Substitutions in a helical minibinder against YtrA

The target was YtrA, a helix-turn-helix transcriptional repressor from Bacillota. The site lay on its helices and adjoining loops, opposite a 67-residue binder with two helices.

Target sequence: MIVLDYSAKTPIFEQIKEQIIFLVQKGVFLPNVRLPSIRALAAQLGVNVNTVKHAYQVLEESDIIYSELGKGFFVAQNAADNKKVKGEALEVVRAAVSSALSMGVKKEELFNLIEALSENI

Starting binder: SEAEEQLERMLEFLSELVEELIEAVREAIENGFNEESEREIRRLLQQLFFIPMLIIMEIEEIIRESQ

A model of the two together, with the target as the first chain:
Amino acid sequence: MIVLDYSAKTPIFEQIKEQIIFLVQKGVFLPNVRLPSIRALAAQLGVNVNTVKHAYQVLEESDIIYSELGKGFFVAQNAADNKKVKGEALEVVRAAVSSALSMGVKKEELFNLIEALSENI
Amino acid sequence: SEAEEQLERMLEFLSELVEELIEAVREAIENGFNEESEREIRRLLQQLFFIPMLIIMEIEEIIRESQ
Repeated sequence: MIVLDYSAKTPIFEQIKEQIIFLVQKGVFLPNVRLPSIRALAAQLGVNVNTVKHAYQVLEESDIIYSELGKGFFVAQNAADNKKVKGEALEVVRAAVSSALSMGVKKEELFNLIEALSENI
Repeated sequence: SEAEEQLERMLEFLSELVEELIEAVREAIENGFNEESEREIRRLLQQLFFIPMLIIMEIEEIIRESQ
């Protein structure tokens, strides 16, 4: 019962990456917890092993997970407060805010939007 | 055990997602199904499909450890 959105514009490996980051952010995957093996997760999801491997490689490059030889992959100590992930998210926001300002959105309207979104934590 | 603690966290999170989905659907019925409510429900459903796979894998690991 796996649902990866094969019709979505987002590549499958990116969806796997986003789901793992989400579970780390929610405290489901705590620091130093062992993740499923690449082979086991690929089998469960019904996807190519190289797709999961790619997702894990990107997560490791971003310091969300780390590997230990012969033991597998583990959640990094500061994965939930990861500066690379946070920085990438803020760059997306910066681009969107710049665009909105140039289209006439006012600073006060942006503050109201942020406040409304923050109430849905 | 660590595996049992991990399973408990996954089950608690799954329960929270189910409650959030029920509330989101209730609000859509009462206040109208719009683009915002559709987007929220889709997000919750996506999350609800990934977690059961991990739960199954964790249960299988616990069973293997007991053998």

All structures and binding outcomes were computed, and none was measured. Each design was compared with its parent, the best design up to that point.

The first design, M53L, replaced a methionine lying against target Gln44. It was predicted to leave the stability of the complex about unchanged and was not kept. Leucine maintained the contact, apparently serving as an equivalent nonpolar side chain.

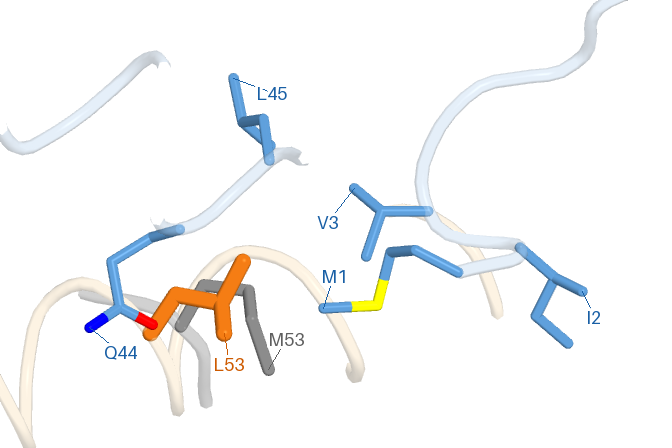
M53L near target Gln44 and Leu45, with the old side chain gray, the new one orange and target residues blue. Here and below, any dashes link polar atoms that lie close in one sampled model; the text counts only contacts that most of the models share.

F49G removed a second-helix ring that rested on target Val3. The complex was predicted to form far more readily, and this design became the parent. Gly49 only grazed the target, while neighboring Phe50 gained target Val3 and Leu4 and lost Leu23. Removing the bulk probably let the target's N-terminal segment settle closer.

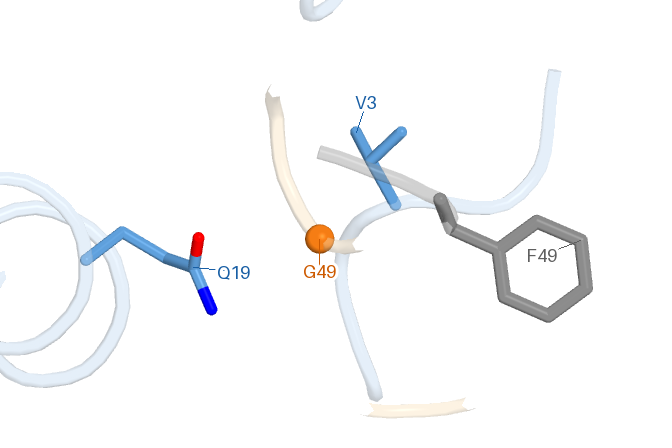
F49G near target Val3 and Gln19.

Q47Y, F50V, I51A and M57K changed residues touching, respectively, target Phe22, the pocket around Ile16 and Leu45, Leu23 and Val28, and the patch around Pro36. The design came out far behind the parent in the prediction, with no reliable placement. Shrinking two nonpolar side chains and adding a charge may each have contributed.

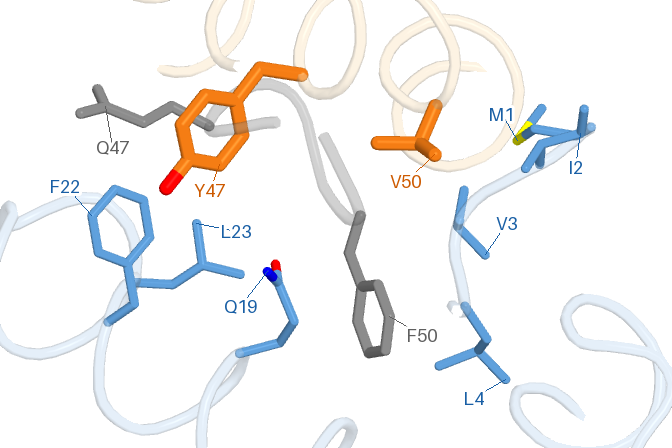
F50V and Q47Y overlaid on the earlier pose, near target Gln19, Phe22 and Leu23.

F13V, R43V, I51W and M53V came next. Phe13 had touched target Phe22, Lys26 and Val28; Arg43 had grazed Asn120; Ile51 had met Leu23 and Val28; and Met53 had met Leu41, Gln44 and Leu45. Predicted binding was greatly weakened, and the binding mode was unresolved. Tryptophan may have crowded position 51, although no substitution was isolated.

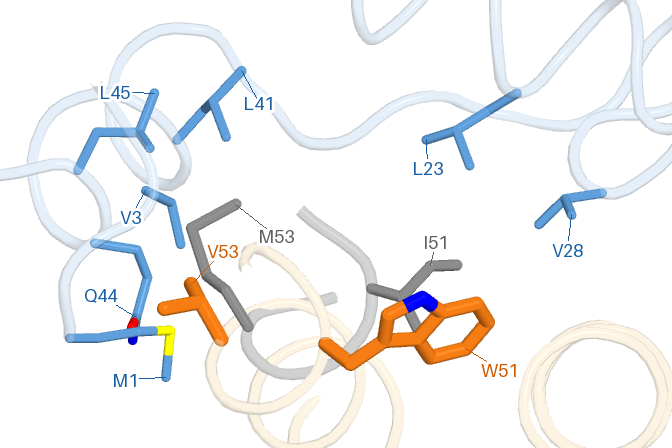
M53V and I51W overlaid on the earlier pose, near target Leu23, Val28 and Leu45.

F13I, F50L, L54M and I56M altered the two interface phenylalanines, a leucine against target Phe29 and an isoleucine without a steady partner. The set was predicted to lower affinity sharply. No dependable pose emerged, suggesting that nonpolar character alone was insufficient and that shape also mattered.

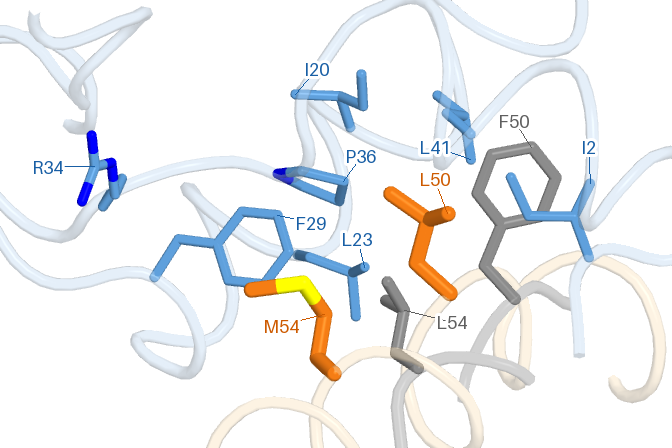
F50L and L54M near target Ile20, Leu23 and Phe29.

F13W enlarged the ring beside target Phe22, Lys26 and Val28, and M53L accompanied it beside target Leu41, Gln44 and Leu45. The pair was predicted to destabilize the complex severely, leaving its geometry uncertain. Because M53L had been neutral in the starting binder, tryptophan was the likelier cause.

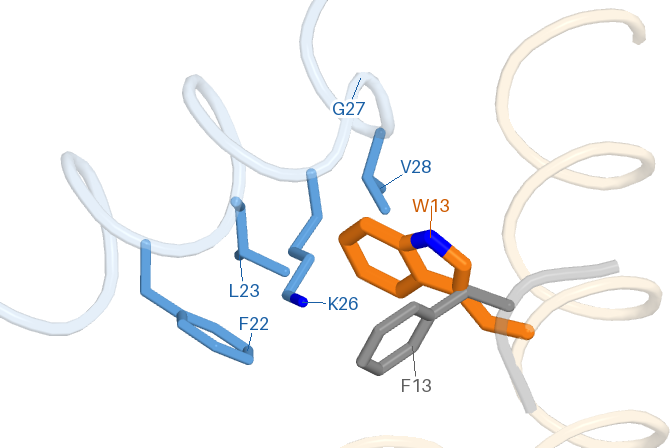
F13W overlaid on the earlier pose, near target Phe22, Lys26 and Val28.

L48V changed a residue with no steady target contact, and M57L one lying on target Pro36, Ala40 and Gln44. The complex was predicted to form more readily, and both were carried forward. Leu57 added target Leu41, while Val48 remained uninvolved. Branched leucine plausibly fitted this largely nonpolar patch better, though it was not tested alone.

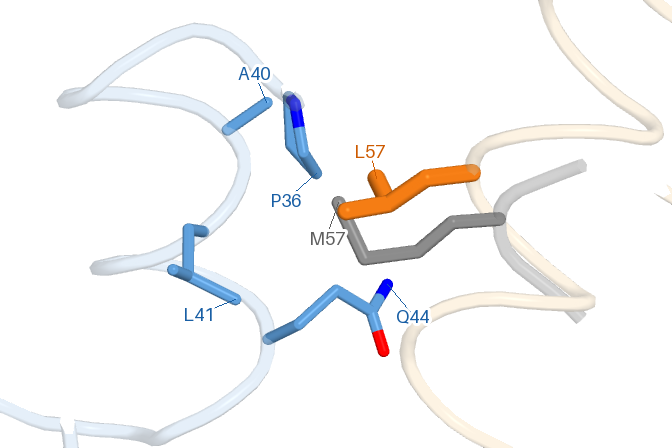
M57L near target Pro36, Ala40, Leu41 and Gln44.

R9K, F13Y, L17W and L57F altered that leucine and three first-helix residues. Arg9 had hydrogen-bonded to the backbone of target Val28 and touched Leu30, while Phe13 and Leu17 shared target Phe22. The modelled design fell far behind the parent. The binder shifted: Lys9 lacked the hydrogen bond, Tyr13 retained only target Val28, Trp17 had no steady contact, and Phe57 moved onto target Arg34, Leu35 and Pro36. The larger rings may not have fitted the original arrangement.

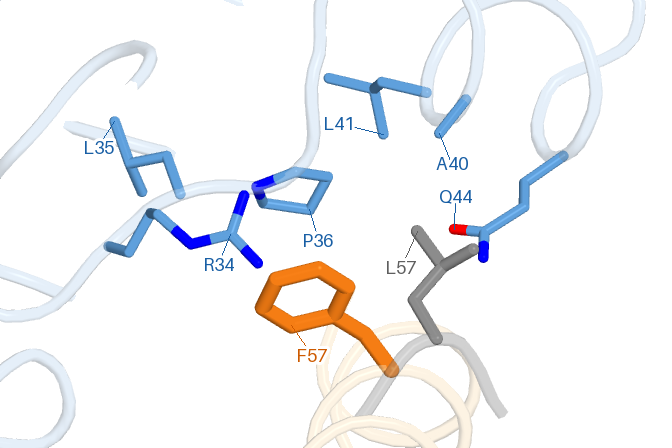
L57F near target Arg34, Leu35 and Pro36.

F13N, G49W, F50E and M53N changed the ring on target Phe22 and three residues around target Val3. Computed binding was much weaker, with no credible pose. Polar groups on nonpolar surfaces and renewed bulk at position 49 were both plausible causes.

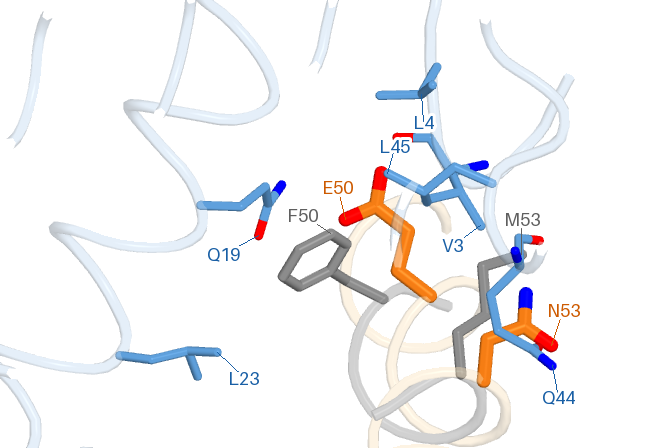
F50E and M53N overlaid on the earlier pose, near target Val3, Leu23 and Leu45.

R9S shortened the arginine bonded to the backbone of target Val28, and F50Y added a hydroxyl to the ring among target Val3, Gln19, Leu23 and Leu45. The pair was predicted to reduce affinity greatly, and the binder could not be placed reliably. Serine was probably too short for the hydrogen bond, and the hydroxyl may have lacked a partner.

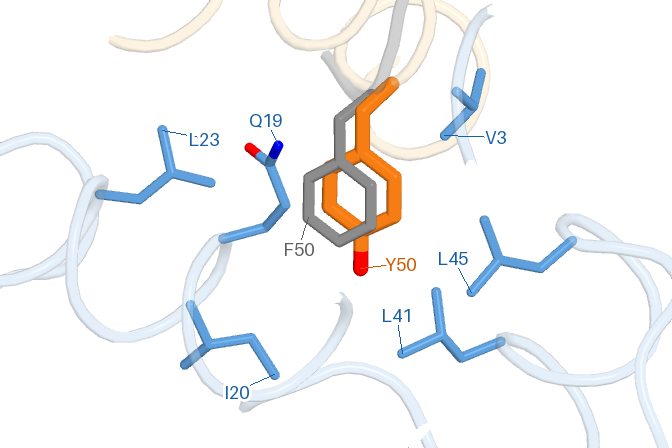
F50Y overlaid on the earlier pose, near target Gln19, Leu23 and Leu45.

F13Y, L17K and Q47V changed three residues around target Phe22, and L54Y changed the leucine on target Phe29. Together they were predicted to destabilize the complex strongly. No trustworthy pose remained, possibly because hydroxyls and a charge disrupted the packing around these rings.

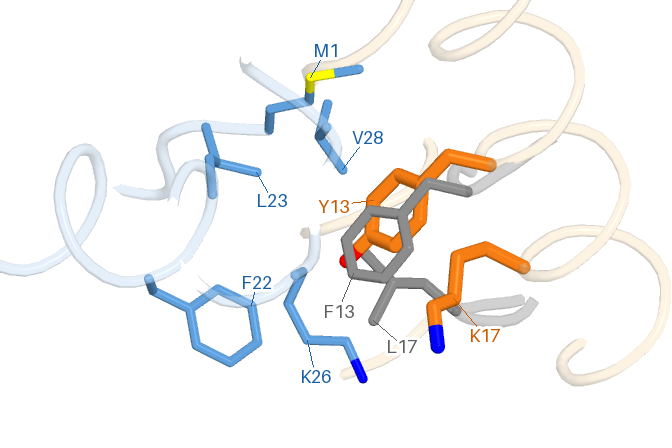
F13Y and L17K near target Phe22, Leu23 and Lys26.

F50N alone replaced the ring among target Val3, Gln19, Leu23 and Leu45. The complex was predicted to form far less readily, without a defined pose. A small amide presumably could not fill this hydrophobic pocket, consistent with the losses in every earlier design that replaced Phe50.

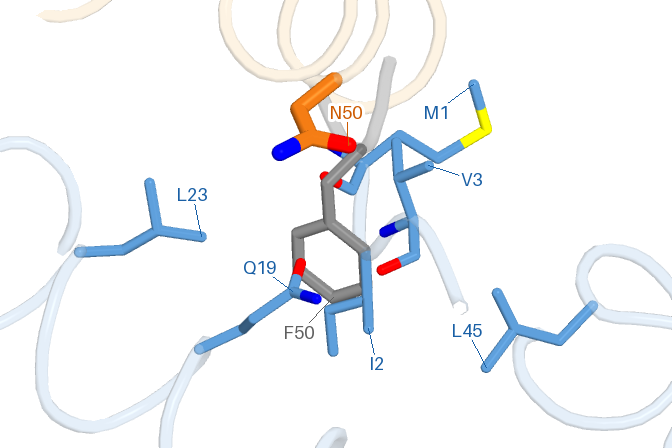
F50N near target Val3, Gln19, Leu23 and Leu45.

F13W alone enlarged the ring touching target Phe22, Leu23, Lys26 and Val28. The prediction put it far behind the parent. Trp13 kept these contacts except Leu23, suggesting that it was too large to sit as deeply, although that change hardly explained the size of the loss.

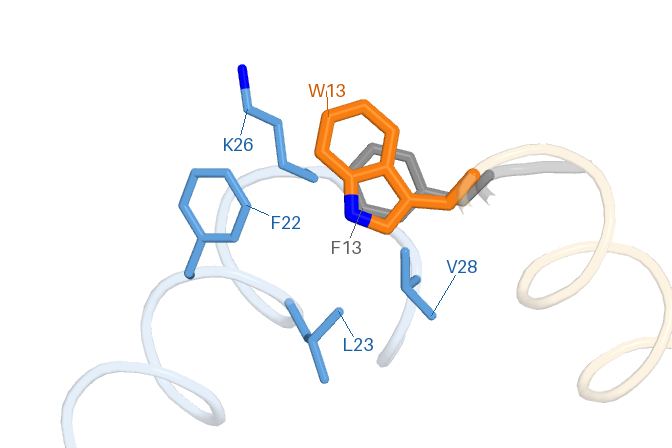
F13W near target Phe22, Leu23, Lys26 and Val28.

M53V shortened the side chain against target Val3, Gln44 and Leu45. Predicted binding improved, and this design became the parent. Val53 kept Gln44 and Leu45, while binder Phe50 reached target Ile20 and binder Leu45 reached target Ile2. Valine, more compact than methionine or leucine, may have let the helix seat more closely.

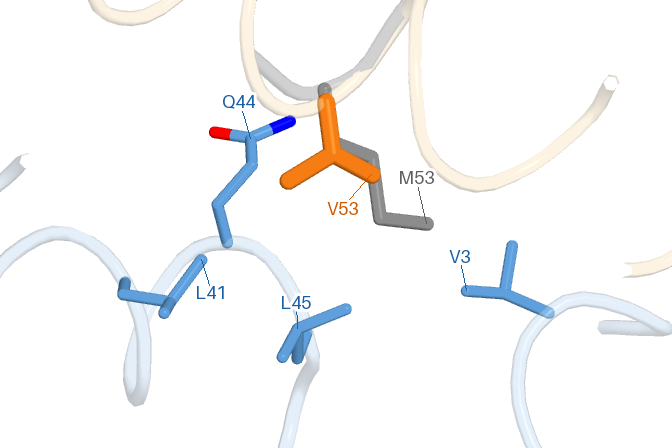
M53V near target Val3, Gln44 and Leu45.

F13L replaced the ring spanning target Phe22, Leu23, Lys26 and Val28, while E40K reversed a charge with no steady target contact. The pair was predicted to roughly preserve affinity and was not kept. Leu13 touched only Lys26 and Val28, and Lys40 found no partner, so an aromatic ring appeared dispensable at position 13.

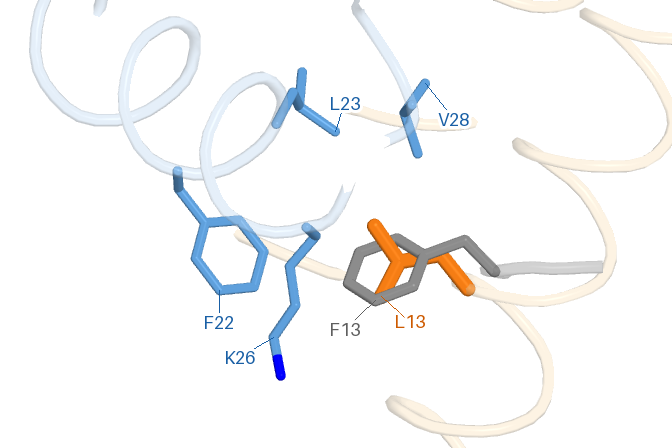
F13L near target Phe22, Leu23, Lys26 and Val28.

F13L was then combined with R9T, L57E and E61M, at residues that had bonded to target Val28, covered the Pro36 patch and grazed Arg34, respectively. The set was predicted to destabilize the complex greatly and gave no reliable pose. Since Leu13 had been tolerated, the loss of arginine or a carboxylate on the nonpolar patch was more likely responsible.

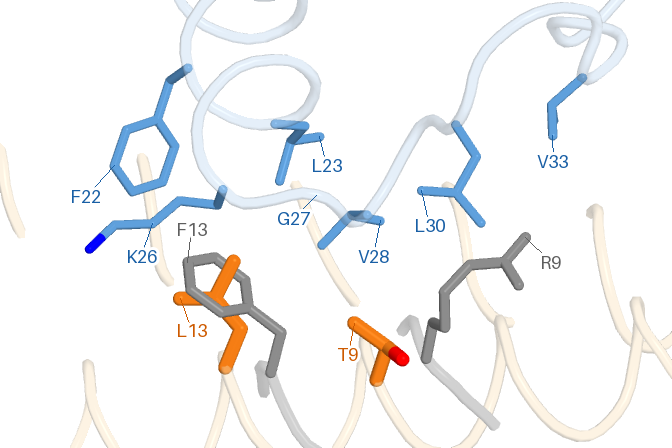
F13L and R9T near target Lys26, Val28 and Leu30.

Another design joined F13L to L45K, Q46L and P52S. Binder Leu45 had touched target Ile2, Gln46 had hydrogen-bonded to target Gln15 and the Val3 backbone, and Pro52 had no steady contact. The complex was predicted to form more readily, and all four were carried forward. Leu46 lay along target Ile2 through Asp5, Lys45 kept Ile2, Ser52 met Met1, and binder Arg42 formed a salt bridge with Asp5. Broader packing on the target's N-terminus, and perhaps removal of a helix-straining proline, could explain the gain, but neither was isolated.

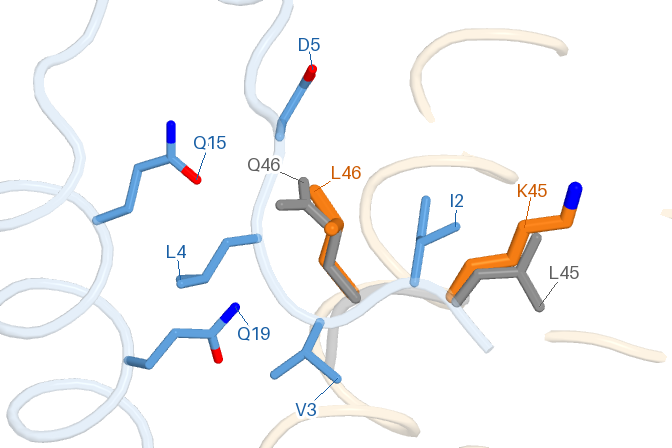
Q46L and L45K near target Ile2, Val3, Leu4 and Asp5.

G49P replaced the glycine skimming target Met1 through Val3, and L57V shortened the leucine on the Pro36 patch. The design was computed to fall far behind the parent. Pro49 pressed on the target's N-terminus, binder Leu46 lost target Ile2 and Val3, and the salt bridge to Asp5 disappeared. Val57 no longer reached target Ala40 or Leu41. Crowding at one position and underfilling at the other were both plausible.

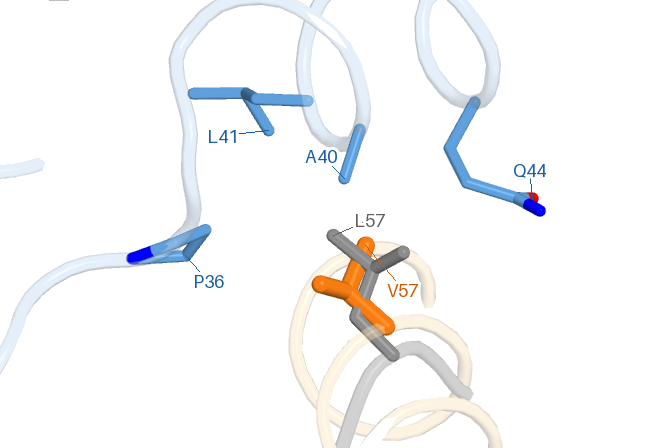
L57V near target Pro36, Ala40, Leu41 and Gln44.

I56P changed a residue that only brushed target Gln44. Predicted binding was essentially unchanged, and the parent was retained. Pro56 remained peripheral, which may explain why a residue usually unfavorable in helices was tolerated.

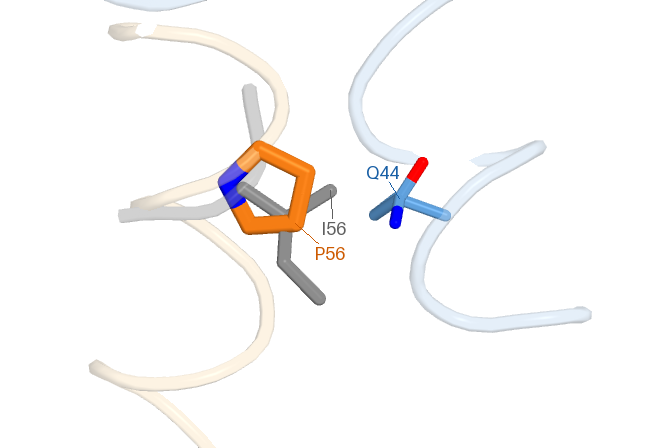
I56P near target Gln44.

The best design carried F13L, L45K, Q46L, L48V, F49G, P52S, M53V and M57L. It was predicted to bind far better than the starting binder, with a confidently modelled interface.

Final binder: SEAEEQLERMLELLSELVEELIEAVREAIENGFNEESEREIRRLKLQVGFISVLIILEIEEIIRESQ

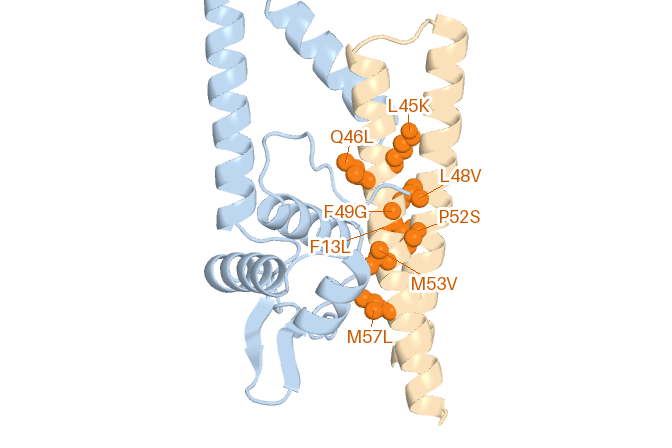
The final complex, with the target pale blue, the binder pale orange and side chains that differ from the start as orange spheres.

Overall, the predictions favored a closely fitted, mostly nonpolar interface centered on binder Phe50, among target Val3, Ile16, Gln19, Ile20, Leu23 and Leu45. They favored glycine at binder position 49, compact valine at 53, and leucine or phenylalanine, but not tryptophan, at 13. With less certainty, because the substitutions came in groups, they favored Leu46 along the target's N-terminus, Leu57 on its Pro36 patch and Arg9 bonded to its Val28 backbone. Binder Ile51 and Leu54 stayed against target Leu23 and Phe29 in the best design. The predictions argued against replacing Phe50, restoring bulk at position 49, and placing charges or oversized rings on the nonpolar patches.